# Fitting an antibody to a helix and its neighboring loops

The surface this antibody covers is made of a helix with charged side chains, a tyrosine-bearing tail at the end of the chain, and a nearby loop with aromatic rings of its own. It belongs to a cytosine methyltransferase from Bacteroidales. All structures and outcomes here are computed predictions, untested by experiment.

Target: MEKDVTEWFETASIDRYDLLKEYAKENRQHMTAAEKTLWTLLRQTVYGFKFRRQHPINDFIADFICLEAKLIIEVDGAYHSEPQQQKNDQVRTDILSDMGYKVIRFTNEEALSNPKAVLRTIKEELYYK

Starting antibody Fv: VH: QVQLQESGPGLVKPSETLSLTCTVSGFSVNRFASHWVRQAPGKGLEWLGVIVSNGSTYYNTPFTSRLTISVDTSKNQFSLKLSSVTAADTAVYYCARLGPGQGYHWGQGTLVTVSS VL: EIVLTQSPDFQSVTPKEKVTITCRASQSYFLDIHWYQQKPDQSPKLLIKHADEKESGIPSRFSGSGSGTDFTLTINSLEAEDAATYYCQQDFSPPRTFGQGTKLEIK

Antibody residues carry H: for the heavy chain or L: for the light chain, and target residues have no prefix. Numbering is sequential along each chain. The antibody's binding loops, or CDRs, are H1 to H3 and L1 to L3.

## 1. Loops H1, H2 and L3

Problem: Pick the word for the predicted binding of H:R31E + H:Y58F + L:S93N: stronger or weaker than the start?

Solution: Much weaker. In the starting design, H:Arg31 makes a backbone hydrogen bond with Lys129, H:Tyr58 rests on Tyr47, and L:Ser93 grazes Gln44 and Thr45. The variant cannot be placed reliably, so contacts do not explain the loss. The start remains the running best.

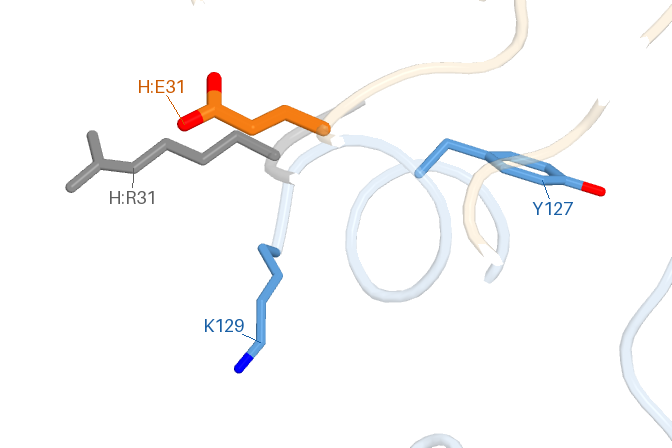
H:R31E near Tyr127 and Lys129, with the old side chain gray, the new one orange and target residues blue. In every panel, a dashed line is a polar contact in that particular model; the text follows the consensus of the predictions, so the two can differ.

## 2. Loops H1 and H3

Problem: What happens to binding in the H:R31E + H:F32S + H:G99Y variant?

Solution: It is predicted to fall sharply. The changes reverse a charge beside Lys129, remove a ring that brushes Tyr127 and Tyr128, and add one where H:Gly99 skims Glu124 and Tyr128. With no trustworthy pose, none can be singled out, and none is kept.

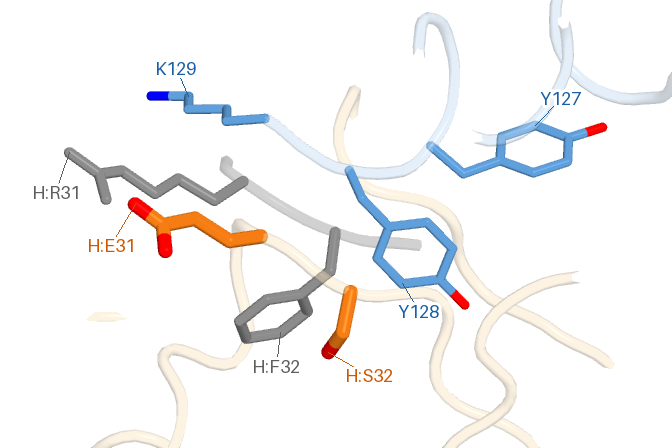
H:R31E + H:F32S beside Tyr127, Tyr128 and Lys129.

## 3. Loops H1, H2 and H3

Problem: Relative to the running best, is H:N30S + H:Y58F + H:G99Y a tighter or a looser binder?

Solution: Far looser in the prediction, and it is discarded. H:Asn30 has no lasting contact to lose. Replacing flexible H:Gly99 with tyrosine may crowd H3, but again no dependable complex emerges to confirm it.

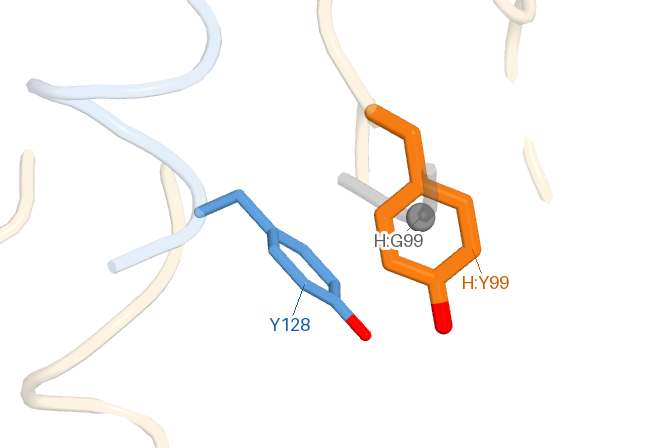
H:G99Y next to Tyr128.

## 4. Loops H2, H3 and L3

Problem: Stronger or weaker: which describes H:Y58F + H:Q102R + L:F92L?

Solution: Predicted binding is much weaker, so the start stands. H:Gln102 originally lies against Lys123, and L:Phe92 against Leu41, Thr45 and Leu119. An arginine beside Lys123 could be repelled, though the variant's placement is too uncertain to tell.

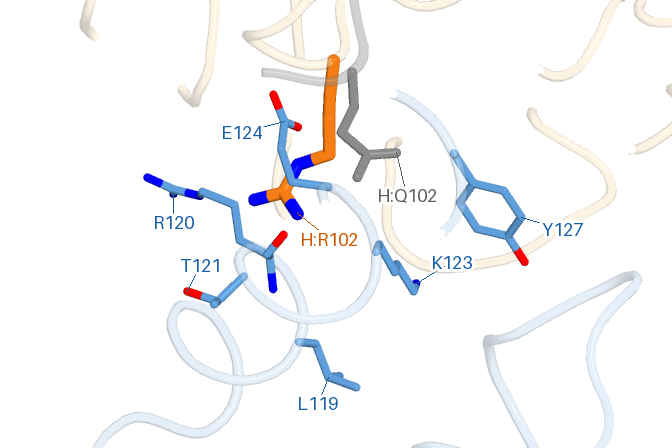
H:Q102R, laid onto the earlier pose, near Arg120, Lys123 and Glu124.

## 5. Loops H2 and L3

Problem: What happens to binding with H:S53P + H:Y58F + L:S93N?

Solution: It is predicted to rise, and this variant becomes the running best. The antibody shifts on the target. Where H:Ser53 only grazes the surface, H:Pro53 nestles against Tyr127, Tyr128 and Lys129. H:Phe58 sits on Gly48 and Phe49 instead of Tyr47. L:Asn93 replaces a glancing serine contact with hydrogen bonds to the backbone from Thr45 to Gly48.

An amide suits exposed backbone because it both donates and accepts hydrogen bonds, while proline offers a compact nonpolar surface. Both plausibly help, but the credit cannot be divided.

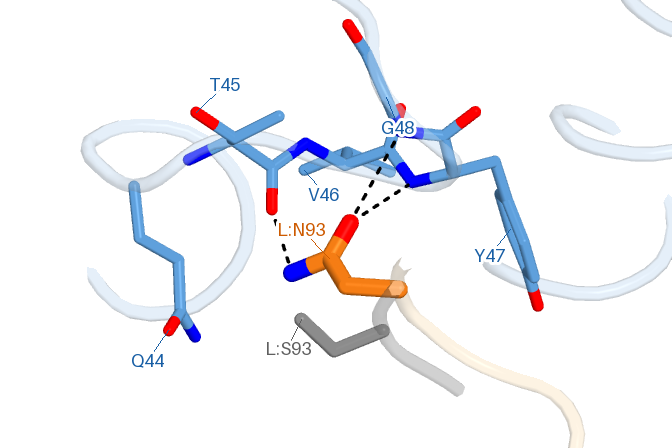
L:S93N beside Gln44 through Gly48, with the old binder laid onto the new pose.

## 6. Loops H1, L1 and L3

Problem: Does H:F32S + L:D32E + L:R96A bind more tightly or more loosely than the running best?

Solution: Far more tightly, by prediction, and all three changes carry forward. In the shifted pose L:Asp32 hardly reaches Arg120, whereas L:Glu32, one carbon longer, forms a salt bridge. L:Ala96 makes no steady contact, but losing the arginine removes a positive charge near Lys123, probably easing repulsion. H:Ser32 still touches Tyr128, and H:Leu98 now settles against Tyr127 and Tyr128.

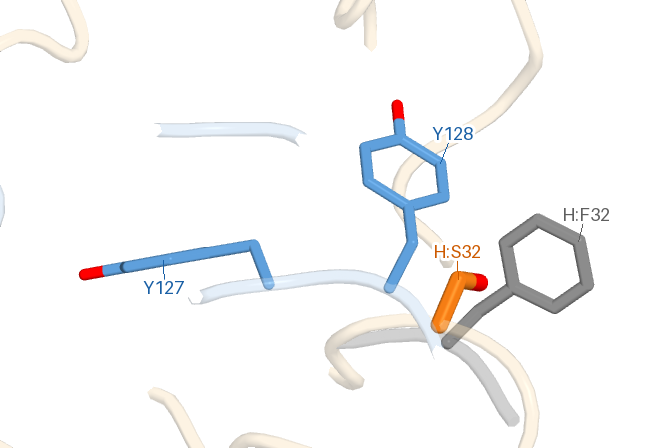
H:F32S with Tyr127 and Tyr128.

## 7. Loops H2, H3 and L3

Problem: Pick the word for binding by H:V52F + H:G99F + L:P94V: stronger or weaker?

Solution: Much weaker, as modelled, so the running best holds. Each changed position keeps its contacts, and H:Phe52 even adds Leu126. However, H:Gln102 loses its hydrogen bonds to Arg120 and Glu124 and its contact with Lys123. The added bulk may nudge H3 off the helix.

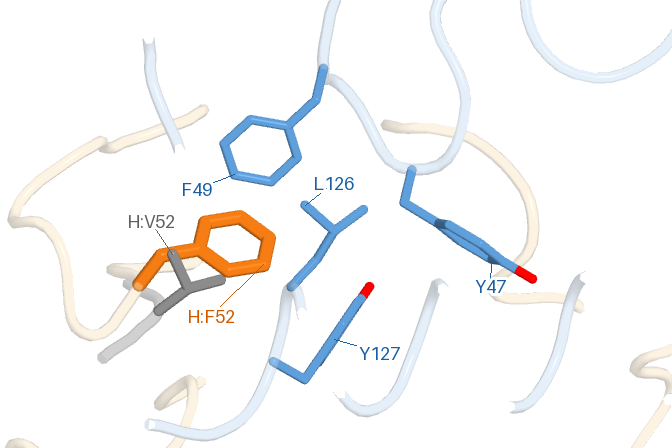
H:V52F among Tyr47, Phe49, Leu126 and Tyr127.

## 8. Loops H2 and L1

Problem: How does binding respond to H:P53E + H:N54I + L:E32D?

Solution: It is expected to drop steeply, and the changes are set aside. H:Glu53 stays on the tail and H:Ile54 extends from Phe49 to Glu68 and Ala69, but H:Arg31 and H:Ala33 lose their backbone hydrogen bonds to Lys129 and Tyr127. L:Asp32 also gives up the Arg120 salt bridge, again suggesting that this pose needs glutamate's reach.

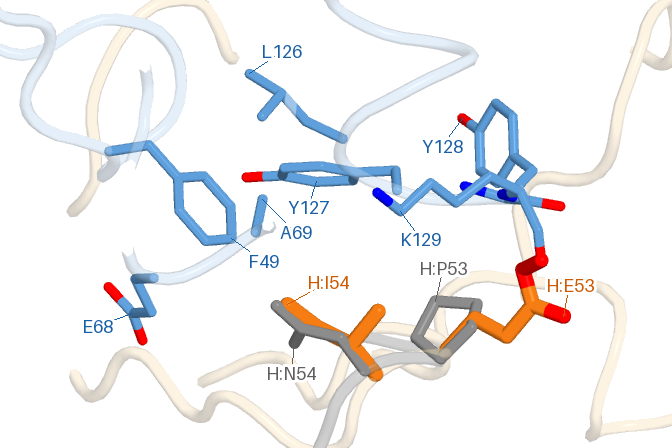
H:P53E + H:N54I near Phe49, Glu68, Ala69 and Leu126 through Lys129.

## 9. Loops H1 and H2

Problem: Next to the running best, is H:R31S + H:A33L + H:S56R tighter or looser?

Solution: It is computed to be far looser and is not kept. H:Arg56 turns serine's hydrogen bond with Glu68 into a salt bridge but leaves Phe49. H:Leu33 touches Tyr127 and Tyr128, yet neither it nor H:Ser31 retains the backbone pairing with the tail. That pairing may need a small residue at H:33.

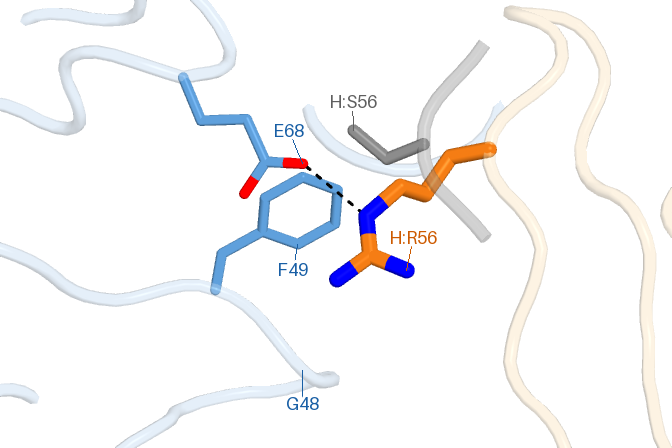
H:S56R with Gly48, Phe49 and Glu68.

## 10. Loops H3 and L3

Problem: Is stronger or weaker the word for H:L98I + H:Q102P + L:N93S?

Solution: Weaker, by prediction, leaving the running best in place. H:Ile98 loses leucine's hold on Tyr127 and Tyr128. H:Pro102 still meets Tyr128, but with no side-chain amide or backbone NH, it lacks glutamine's hydrogen bonds. L:Ser93 likewise forfeits asparagine's bonds to the target loop. Any of these losses could contribute.

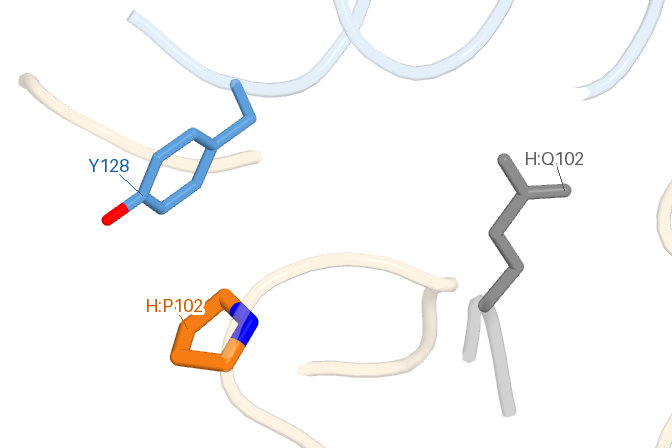
H:Q102P beside Tyr128, with the old binder laid onto the new pose.

## 11. Loops H1 and L3

Problem: What becomes of binding in H:A33L + L:D91W + L:F92I?

Solution: Predicted binding falls a long way, and the variant is dropped. In the running best, L:Asp91 forms a salt bridge with Lys123, L:Phe92 leans on Tyr47 and Leu119, and H:Ala33 pairs with Tyr127. Tryptophan cannot replace that charge, and extra bulk may hurt, but there is no reliable pose to inspect.

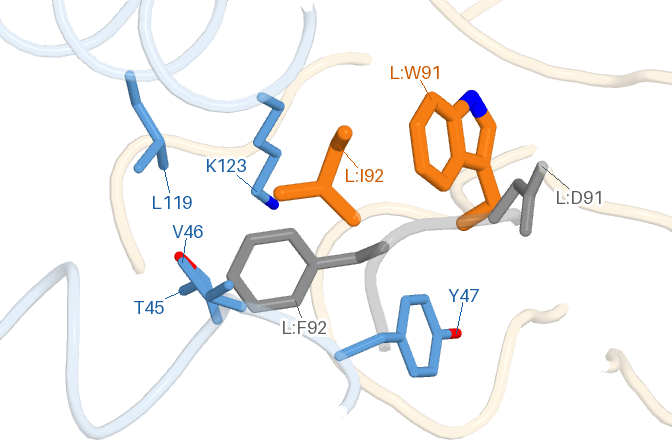
L:D91W + L:F92I near Tyr47, Leu119 and Lys123.

## 12. Loops H2, H3 and L3

Problem: Compared with the running best, is H:P53M + H:L98F + L:F92L a tighter or a looser binder?

Solution: Much looser, as modelled, so nothing carries over. H:Met53 remains on the tail and L:Leu92 keeps Tyr47 and Leu119, but H:Phe98 leaves Tyr127 and Tyr128 and merely brushes Lys123. H1 loses its backbone pairing, as in variant 8, hinting that H:Pro53 helps keep the tail aligned in this pose.

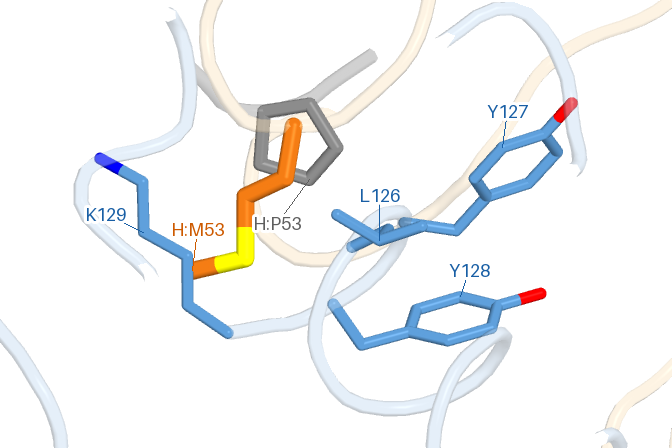
H:P53M against Leu126 through Lys129.

## 13. Loops H1, H2 and L2

Problem: Choose a word for binding by H:A33L + H:F58V + L:E53Q: stronger or weaker?

Solution: Far weaker in the prediction, and the running best stays. The antibody shifts, with H:Val58 on Tyr47 instead of Gly48 and Phe49. H:Leu33 again lacks alanine's backbone bond to Tyr127. Neutral L:Gln53 loses the Arg120 salt bridge, suggesting that this contact depends on charge.

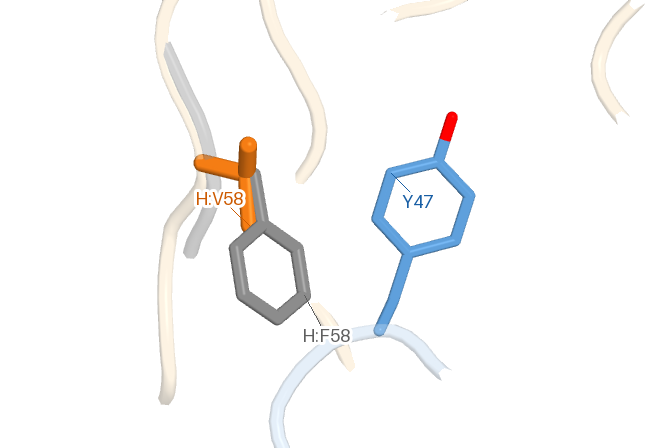
H:F58V by Tyr47, with the old binder laid onto the new pose.

## 14. Loops H1, H2 and L3

Problem: What happens to binding with H:S32T + H:F58S + L:N93D?

Solution: It is predicted to decline sharply, so these changes go no further. H:Thr32 keeps Tyr128, but the pose moves and H:Ser58 ends up on Tyr47, much as valine does. L:Asp93 bonds to Gln44 instead of the backbone of Thr45, Tyr47 and Gly48, perhaps because a carboxylate cannot donate hydrogen bonds.

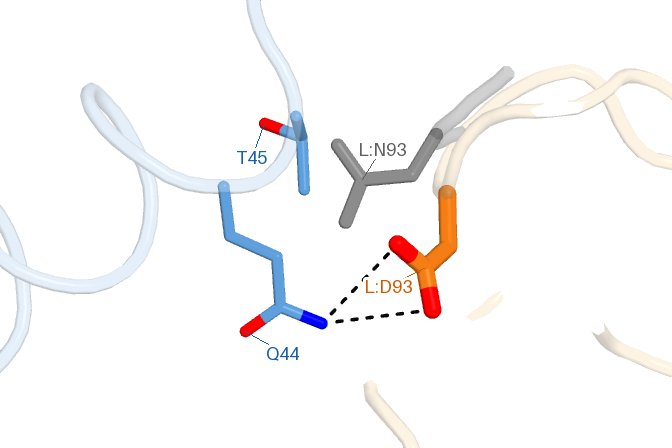
L:N93D near Gln44 and Thr45, with the old binder laid onto the new pose.

## 15. Loops H1, H3 and L2

Problem: Is H:S32F + H:Q102W + L:E53Y tighter or looser than the running best?

Solution: Computed binding is far looser, and the variant is rejected. H:Phe32 still touches Tyr128. H:Trp102 lies across Arg120, Lys123 and Tyr127 without glutamine's hydrogen bonds, and L:Tyr53 loses the Arg120 salt bridge. Rings seem a poor substitute for polar partners on this charged face of the helix.

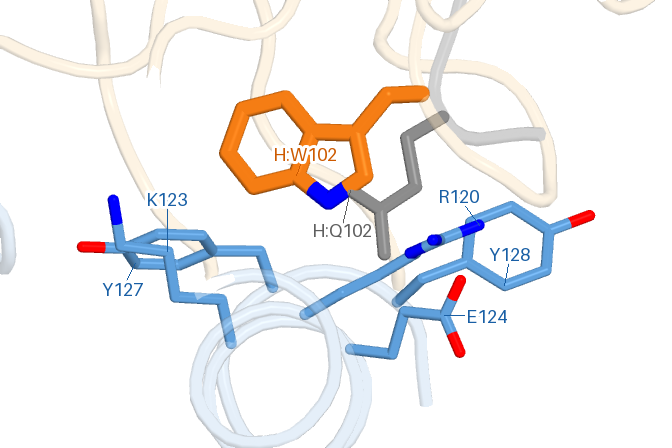
H:Q102W with Arg120, Lys123, Glu124, Tyr127 and Tyr128.

## 16. Loops H1 and L3

Problem: Stronger or weaker: which fits H:N30S + H:S32A + L:F92L?

Solution: Neither; predicted binding is about equal, and the running best is retained. H:Ser30 grazes Lys129 as asparagine does, and H:Ala32 keeps Tyr128, so serine's hydroxyl looks dispensable there. L:Leu92 loses Leu119 but gains a backbone hydrogen bond with Tyr47, while L:Asn93 loses its bond to Gly48. These differences may roughly cancel.

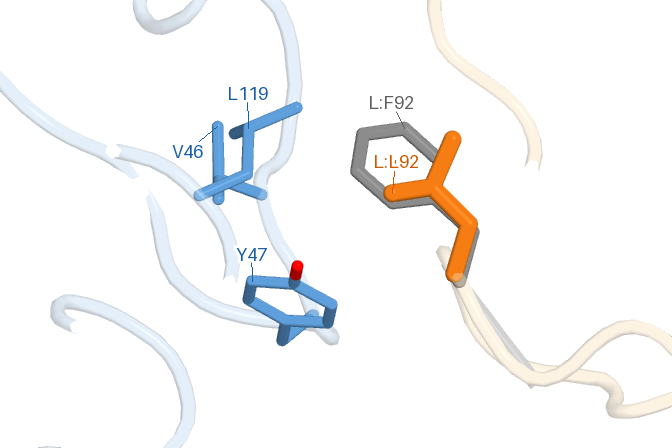
L:F92L beside Val46, Tyr47 and Leu119.

## What this target wants

The best design overall is variant 6, predicted to bind far better than the start. It carries H:F32S + H:S53P + H:Y58F + L:D32E + L:S93N + L:R96A.

Final design: VH: QVQLQESGPGLVKPSETLSLTCTVSGFSVNRSASHWVRQAPGKGLEWLGVIVPNGSTFYNTPFTSRLTISVDTSKNQFSLKLSSVTAADTAVYYCARLGPGQGYHWGQGTLVTVSS VL: EIVLTQSPDFQSVTPKEKVTITCRASQSYFLEIHWYQQKPDQSPKLLIKHADEKESGIPSRFSGSGSGTDFTLTINSLEAEDAATYYCQQDFNPPATFGQGTKLEIK

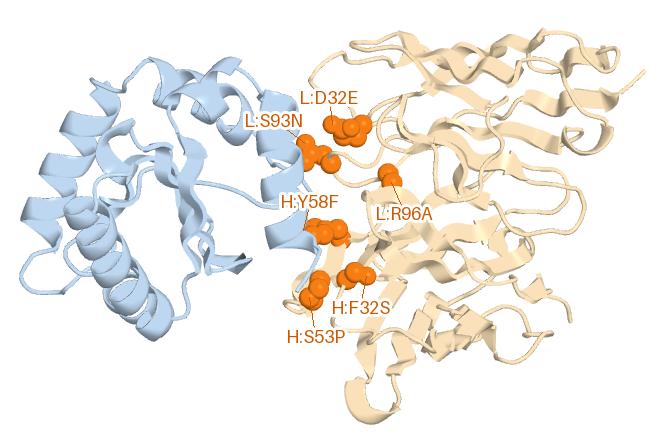
The whole final complex, with the target pale blue, the binder pale orange and side chains that differ from the start as orange spheres.

Because the changes come in groups, preferences at single positions are inferences. Along Tyr127 to Lys129, the predictions favor backbone pairing through H:Arg31 and H:Ala33, a small side chain at H:32, and close packing from H:Pro53 and H:Leu98. On the loop from Thr45 to Phe49, they favor an amide at L:93 and an aromatic ring at H:58, with phenylalanine or leucine tolerated at L:92.

On the helix, the predictions favor complementary charges and hydrogen bonds: glutamates at L:32 and L:53 for Arg120, aspartate at L:91 for Lys123, and glutamine at H:102 for Glu124 and the Arg120 backbone. They argue against positive charge near Lys123, bulky residues at H:33 or H:99, and added packing that costs existing hydrogen bonds.